The starting design was a helical minibinder of 92 residues, modelled with its fourth helix lying against an ankyrin protein from Aspergillus. Every structure and binding effect described here was predicted by computation rather than measured.

Target sequence: MANEPPRRRSLLELPAEILQHSLGFLDEEELRRIVRDVEDLASHAKEVIKLRFREKNTYTLSDEAAVLERRGGRLPDNVLPTNHLRHPCEVPFVRAPDTIAGIIRTNNLEILKVLVDAGLDLMSFSMGGWRLLGLALAWGNEAIARYLIEKMKPEDLLYGVCRVGRRGEPPNFLTLAAYYSADIFRRMWQRVRRLPNWQAQITEVARYQLCRHADALLAWDLAEDGVDIAVCVLPFLGRNAWHAAAESNDNMDFFEYLYGRIPEAINNGSAENGRTPLMIAASEQWHDRTNVIRWMLRHGADPAIEVGGRTAAWFASAAHNFQLASLLSSSSSPYSESLRG

Starting binder sequence: MYSKETMKLLKLLKKYLSKEDIEEFIDSIENGTLFEVAEEVEDKIEDSEDDDEEGKQEAYKEINALQEMFMFFDPNPKEVVKAFKKNFKKLN

A model of the two together, with the target as the first chain:
Amino acid sequence: MANEPPRRRSLLELPAEILQHSLGFLDEEELRRIVRDVEDLASHAKEVIKLRFREKNTYTLSDEAAVLERRGGRLPDNVLPTNHLRHPCEVPFVRAPDTIAGIIRTNNLEILKVLVDAGLDLMSFSMGGWRLLGLALAWGNEAIARYLIEKMKPEDLLYGVCRVGRRGEPPNFLTLAAYYSADIFRRMWQRVRRLPNWQAQITEVARYQLCRHADALLAWDLAEDGVDIAVCVLPFLGRNAWHAAAESNDNMDFFEYLYGRIPEAINNGSAENGRTPLMIAASEQWHDRTNVIRWMLRHGADPAIEVGGRTAAWFASAAHNFQLASLLSSSSSPYSESLRG
Amino acid sequence: MYSKETMKLLKLLKKYLSKEDIEEFIDSIENGTLFEVAEEVEDKIEDSEDDDEEGKQEAYKEINALQEMFMFFDPNPKEVVKAFKKNFKKLN
Repeated sequence: MANEPPRRRSLLELPAEILQHSLGFLDEEELRRIVRDVEDLASHAKEVIKLRFREKNTYTLSDEAAVLERRGGRLPDNVLPTNHLRHPCEVPFVRAPDTIAGIIRTNNLEILKVLVDAGLDLMSFSMGGWRLLGLALAWGNEAIARYLIEKMKPEDLLYGVCRVGRRGEPPNFLTLAAYYSADIFRRMWQRVRRLPNWQAQITEVARYQLCRHADALLAWDLAEDGVDIAVCVLPFLGRNAWHAAAESNDNMDFFEYLYGRIPEAINNGSAENGRTPLMIAASEQWHDRTNVIRWMLRHGADPAIEVGGRTAAWFASAAHNFQLASLLSSSSSPYSESLRG
Repeated sequence: MYSKETMKLLKLLKKYLSKEDIEEFIDSIENGTLFEVAEEVEDKIEDSEDDDEEGKQEAYKEINALQEMFMFFDPNPKEVVKAFKKNFKKLN
């Protein structure tokens, strides 16, 4: 007994009320740093953040200030918000990291969880028509998107919109998820598939976006639920599922799936500019599409088709894919490729 | 290019909107205000004295298709506007 006196020399062994009172003098940025960097105090800092949110609404819930700020700086006249989904920095600017939008933009999932635990209504926020999940998807904050999909009511996942007040079928969370990834879309679909009107929310754009990265299993599962992504045709552009797959899909089983469903469309030119799926694949500068192109050539894609006198080989050369250009221009031979080496 | 889709939307819009409103909508595509002006257009269609609700819903659907095209793709706005203006002259 006398040989082991109490070893209470750590500040961290103080009562929670004392630690939280002391942390109560810190500002929100300091509290967030403690949550991130000081494991032994993180739970106490989270509790302080939660209590402040409940008492003082320390994070802005309304997008009114953000909308007024954006209107004062108005989006550039030649830039539409949708043209920049691939570049999250061009979606509406958020001034401060202690707004709800700021938490989403900085991918601060831990703080978002604290606010949700404190009673944040996931559908009450709007910034220029963008709900929280929409912003997470547009900015590519996947961890937050996954969390929100799990926490939101299934009904809200169907009827989320990018802009307040739309009457048609505006871009919805399912279309944004389809744009972002097949995995995110599947997560959302599993939440909504038992609701009576969910199929109506899967637009031609959503079906096209899914064809850009779905595997055959997702395509089969959706078809069993009444959604056939293989037969999509984009309004105005007239691109079909082969165009989408050729553009960016790396799942060769999905190409096999399309071949089983719509083999006759593999050479269709889009209504927009007549380009075939093979031309789309050849034009890709950022992904190596060689395996896709070889597969397509073996399955009936015609490299001799011309648009304005230009073949798929021309598009490959214009994209600086000279080995592919050689492959596409040769009807008979890897011989041309060996001569370059 | 776009001629079929632009003509379809113009015929729907002409049922509910003035010439001036349609011209503003077309111009919004090129000047970067499409989504703001589309919302105003949809409100005017809804407030129209015409009671053809099926026609109104079809107009909303076609406006949405145009918005989704610009939201997720990068079509040349000048080519789209050119098609709208050409077809609008044919209707007048």

On binder helix 4, F72 sat among target P171, T175, L176, Y179 and V205, while binder F73 met target V205, Y208, L234 and L237. Binder Y2, E5, L66 and M69 gathered around F236 in a target loop. From helix 3, binder D43 and E46 formed salt bridges with target R167. All the changes below were made in the binder.

## Mutant 1: E30→P and E68→P

Making E30→P and E68→P in the starting design was predicted to be highly deleterious. No reliable pose emerged. Binder E68 had hydrogen-bonded to target T203 and leaned on target V205, whereas binder E30, in helix 2, had no lasting partner. Proline lacks the backbone hydrogen that holds a helix together, so either change may have distorted the fold.

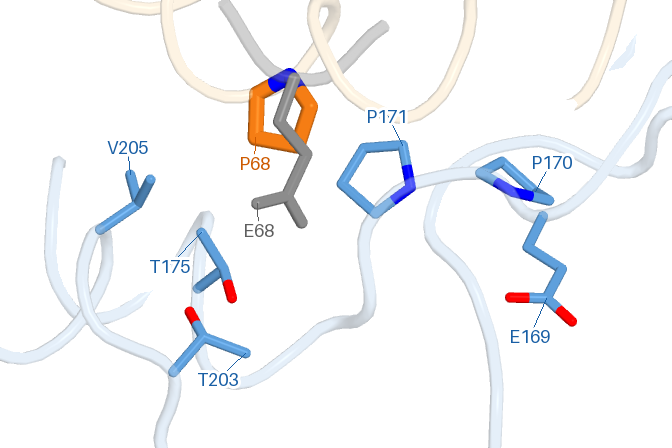
E68→P, with the old side chain in gray, the new one in orange, and target residues including P171, T203 and V205 in blue. In every panel, a dashed line is a polar contact in that particular model; the text counts only contacts that most of the models share.

## Mutant 2: E30→R and F35→W

E30→R with F35→W was predicted to be neutral, and the starting design stayed the running best. Binder position 30 still made no steady contact. In helix 3, binder F35 had rested on target R163, and the tryptophan lay against target H87 and P88 instead, perhaps an even trade.

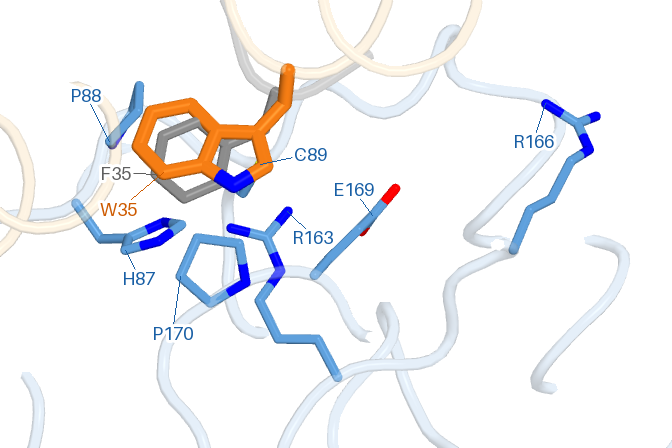
F35→W with target H87, P88 and R163.

## Mutant 3: E36→M and M71→L

With E36→M and M71→L, predicted affinity was essentially unchanged, and neither was kept. Binder position 36, in helix 3, had no regular partner before or after. The pose shifted, and binder L71 retained the methionine's contacts with target L85 and P171 but lost W130. Another hydrophobic side chain therefore seemed tolerable here on helix 4.

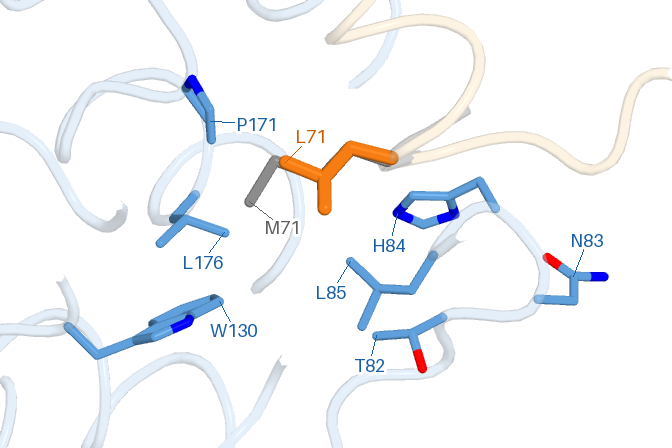
M71→L with target L85, W130 and P171.

## Mutant 4: E68→Y and M71→S

E68→Y and M71→S made predicted binding much weaker. The binder could not be placed with confidence, so only the old contacts offer clues. A bulky ring replaced the glutamate that had bonded to target T203, and a small polar serine replaced the methionine against target L85, W130 and P171. Either could have unseated helix 4.

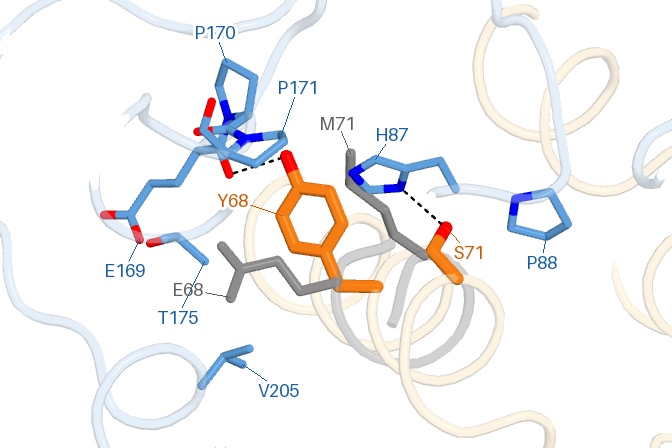
E68→Y and M71→S with target P170, P171 and V205.

## Mutant 5: E42→Q and E68→P

Pairing E42→Q with E68→P was predicted to impair binding. The pose was again uncertain. Binder E42, in helix 3, had only grazed target R166 and R167, although its charge may have helped there. Two setbacks sharing P68 suggested that helix 4 tolerated proline poorly, but neither mutant isolated it.

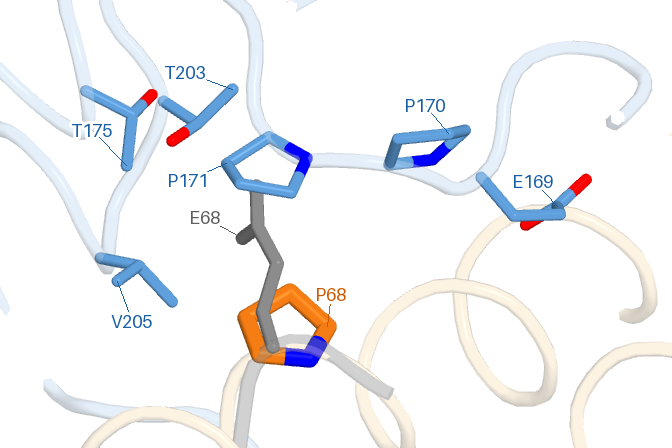
E68→P with target E169, T203 and V205.

## Mutant 6: E68→Q and E79→D

After E68→Q and E79→D, predicted affinity rose sharply, and this mutant became the running best. In a shifted pose, binder Q68 hydrogen-bonded to the backbone of target E169 rather than to T203, and lay against target P171 and V205. Glutamine can donate a hydrogen bond and carries no charge, which may suit a site beside an acidic residue.

Binder D79, in helix 5, brushed target E272 and N273, where the glutamate had made no steady contact. Binder L9, E42 and K61 also gained packing against target F236, R167 and E169, respectively. The credit could not be divided between the changes, and both were carried forward.

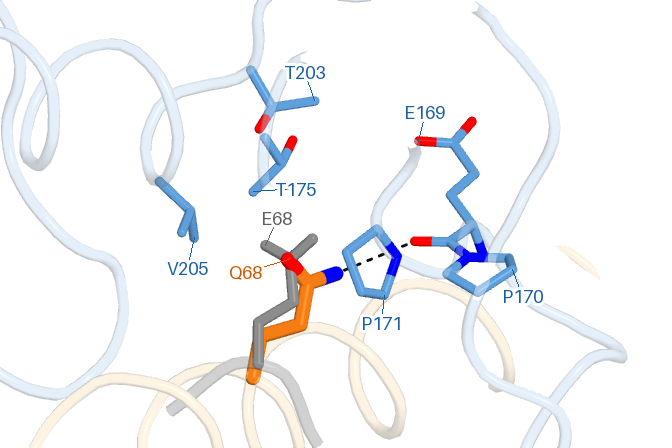
E68→Q with target E169, P171, T203 and V205.

## Mutant 7: S3→N and E5→A

Adding S3→N and E5→A to mutant 6 was predicted to impair binding severely. Binder position 3, in the opening loop, had no steady contact in either form, and position 5, in helix 1, still touched target F236. Binder Y2 gained a backbone hydrogen bond with target E272 but left target F236 and L237, while binder M69 lost target L234. The cost may thus have come indirectly, through looser hydrophobic packing.

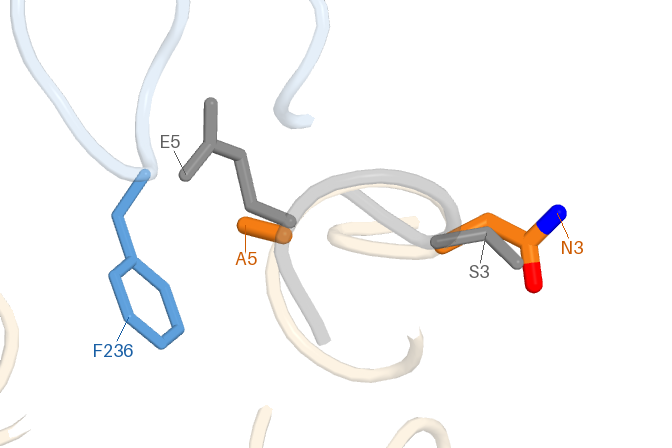
E5→A and S3→N with target F236, the old binder superimposed on the new pose.

## Mutant 8: F35→M and E42→R

F35→M and E42→R, both in helix 3, sent predicted affinity down steeply. Binder F35 had rested on target P88 and V164, but the methionine only skimmed target R166. Binder R42 stayed against target R167 and bonded to its backbone, yet brought positive charge to an already positive loop. The pose moved, and binder L9, Y60 and K61 lost contacts. Either the missing ring or the reversed charge could have been responsible.

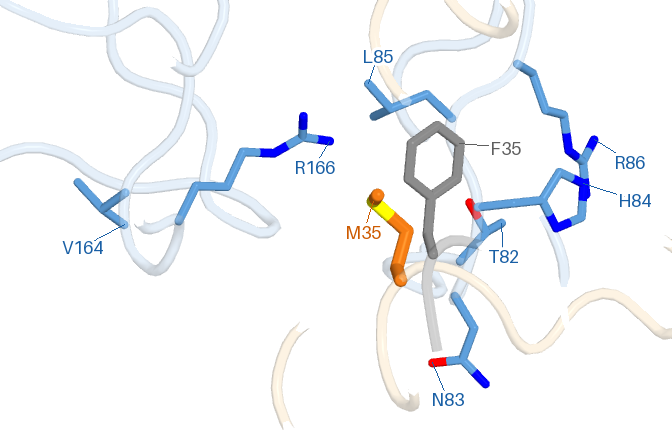
F35→M with target L85, V164 and R166.

## Mutant 9: E42→V and F72→I

The combination of E42→V and F72→I was predicted to be strongly deleterious. It gave no trustworthy pose. Valine removed an acid beside target R167, and isoleucine removed the ring seated among target P171, T175, Y179 and V205. Both replacements also branch close to the backbone, which helices tend to disfavor, so several causes were plausible.

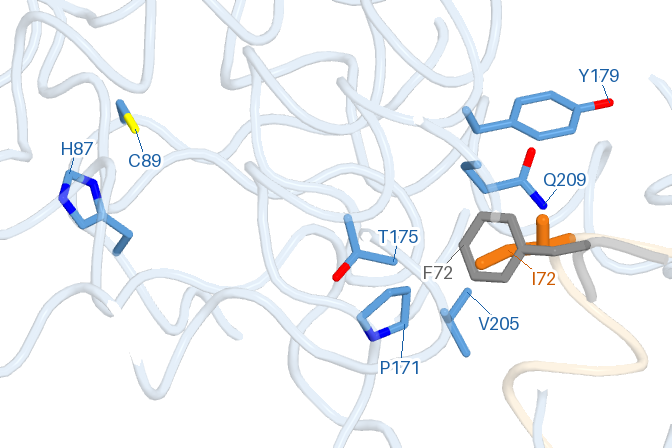
F72→I with target P171, T175, Y179 and V205.

## Mutant 10: E5→A and A65→T

E5→A together with A65→T was predicted to improve binding, and both were kept in a new running best. On helix 4, binder A65 had scarcely reached target P235 and F236, whereas the larger threonine packed against both. Binder A5 kept target F236 and added P235. Closer coverage of this loop may have outweighed contacts lost by binder Y2 and F35, and the approach of binder D79 to the like-charged target E272.

Mutant 7 had also carried E5→A on the same background, so the opposite outcomes pointed to the accompanying changes.

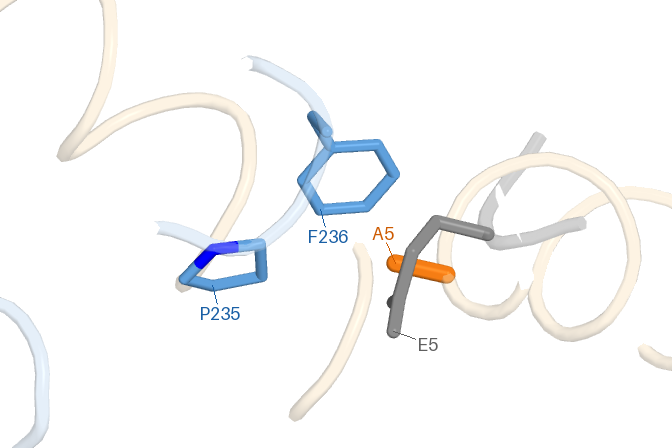
E5→A with target P235 and F236.

## Mutant 11: E39→D and F73→L

When E39→D and F73→L were made in mutant 10, predicted binding was weaker. Binder D39, in helix 3, preserved the salt bridge to target R166 and added a bond to its backbone. Binder L73 held on to target Y208 and L234 but no longer reached V205, Q209 or L237. Leucine was probably too small for the surface the ring had spanned.

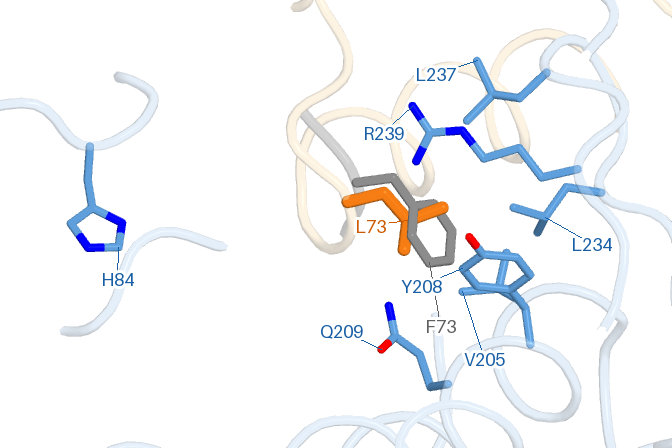
F73→L with target V205, Y208, Q209, L234 and L237.

## Mutant 12: Y2→W and L9→F

Y2→W and L9→F produced a large fall in predicted affinity. In the opening loop, binder Y2 had lightly touched target F236 and A271, and tryptophan kept only the touch on A271. Binder position 9, in helix 1, met target F236 either way. These small differences did not explain the result.

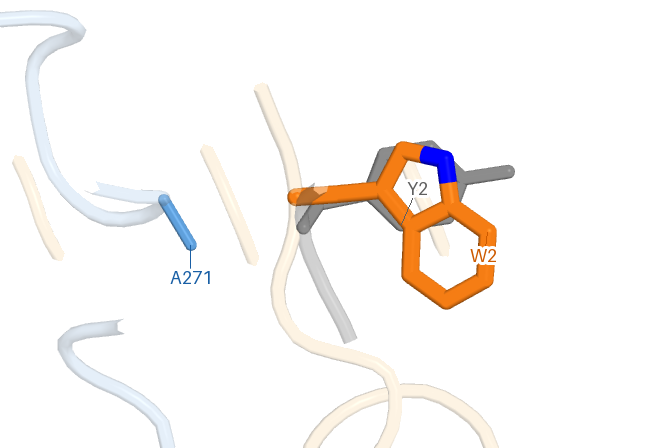
Y2→W with target A271.

## Mutant 13: M71→H and P75→S

With M71→H and P75→S, predicted binding was far weaker. Binder M71 had packed against target V164 and P171, while the more polar histidine made only glancing contact with target L85, R86 and V164. Binder S75 still met target L237, but binder M69 lost target L234 and P235. Poorer packing at position 71, or a floppier binder loop without its proline, might account for the drop.

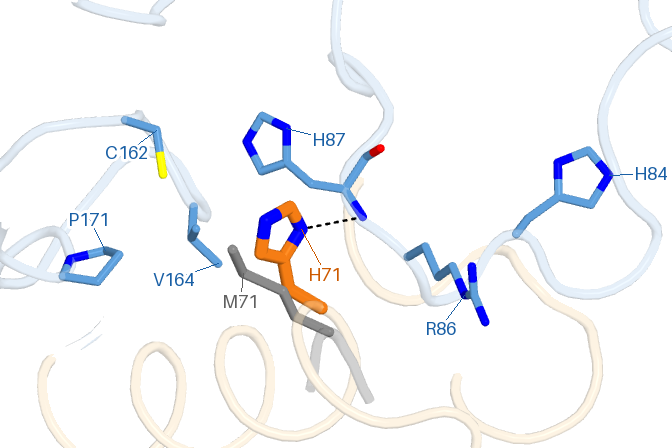
M71→H with target R86, V164 and P171.

## Mutant 14: E62→Q and F72→A

E62→Q and F72→A, both in helix 4, were predicted to be deleterious. Binder position 62 remained at the fringe of target F236. Alanine gave up the ring's packing against target P171, T175, Y179 and V205, merely brushing Y179 and Q209 in a shifted pose. The emptied pocket was the likelier cause.

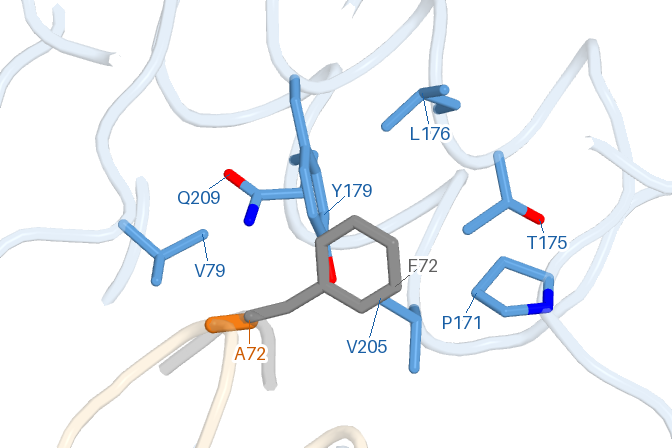
F72→A with target P171, T175, Y179, V205 and Q209.

## Mutant 15: F72→Y and F73→L

Introducing F72→Y and F73→L was predicted to impair binding greatly. Binder Y72 lay against target L176 and Y179, with its backbone bonded to target Q209, but lost P171, T175 and V205. Its hydroxyl may have fitted poorly in this largely nonpolar pocket. Binder L73 again reached only target Y208 and L234, so both neighbors had surrendered packing.

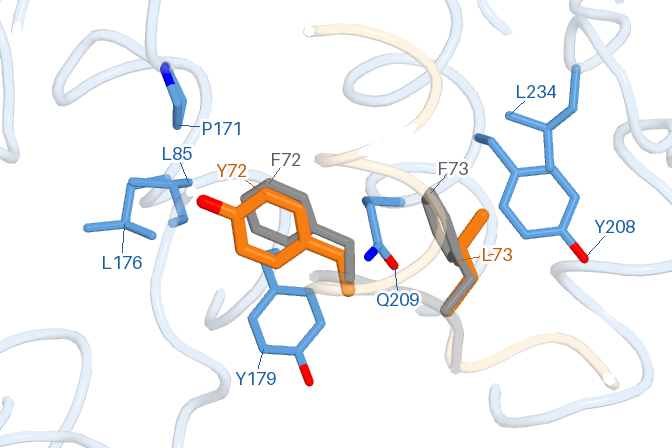
F72→Y and F73→L with target L176, Y179, Y208, Q209 and L234.

## Mutant 16: F72→W and N87→Q

F72→W with N87→Q gave stronger predicted binding, and this mutant replaced mutant 10 as the running best. Binder W72 kept the phenylalanine's partners and extended to target L80 and L176. Elsewhere, binder S3 gained a hydrogen bond to the backbone of target F236, while binder E46 and Q67 lost some packing. Binder position 87, in helix 5, had no lasting contact before or after. A better-filled pocket was therefore the natural inference, although tryptophan was not tested alone.

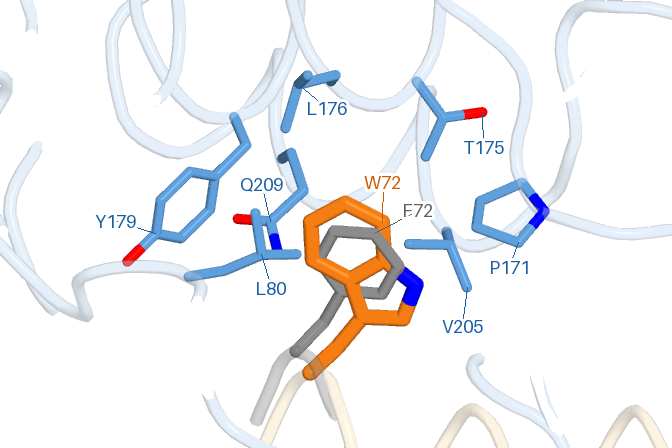
F72→W with target L80, P171, T175, L176, Y179 and V205.

## Mutant 17: F73→M and D79→L

On adding F73→M and D79→L to mutant 16, predicted affinity fell sharply. Like leucine before it, binder M73 retained only target Y208 and L234. Binder L79 packed against target E272 and N273 and removed a close pairing of negative charges, but any benefit was outweighed. Binder S3 and N64 also lost hydrogen bonds, though others formed. The missing ring was again a likely contributor.

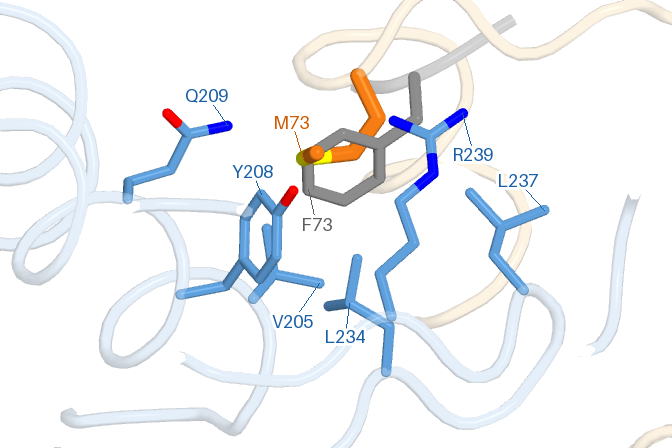
F73→M with target V205, Y208, Q209, L234 and L237.

## The final design

Mutant 16 was the best overall, with a confidently modelled interface and far stronger predicted binding than the start. It carried E5→A, A65→T, E68→Q, F72→W, E79→D and N87→Q.

Final binder sequence: MYSKATMKLLKLLKKYLSKEDIEEFIDSIENGTLFEVAEEVEDKIEDSEDDDEEGKQEAYKEINTLQQMFMWFDPNPKDVVKAFKKQFKKLN

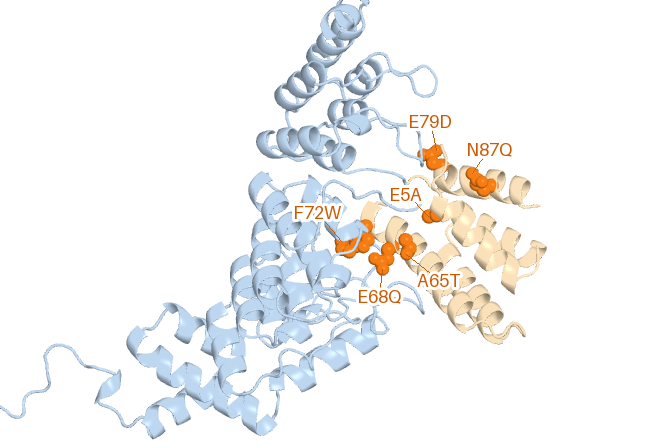
The final complex, with the target in pale blue, the binder in pale orange, and side chains that differ from the start as orange spheres.

Against this target, the predictions favored a helix carrying adjacent aromatic side chains: tryptophan at binder position 72, in the pocket around target P171, L176 and Y179, and phenylalanine at binder position 73, spanning target V205, Y208, L234 and L237. On the same helix, they favored a glutamine at 68 bonding to the target backbone and a hydrophobic residue at 71. Binder A5, L9, T65, L66 and M69 enclosed target F236, while acidic residues on binder helix 3 complemented target R166 and R167.

The predictions disfavored mutants with proline or tyrosine at binder position 68, polar residues at 71, smaller nonaromatic residues at 72 or 73, tyrosine at 72, extra bulk at 2 and 9, asparagine at 3, or loss of the acid at 42. Because the changes came in pairs, each of these single-position preferences remains an inference.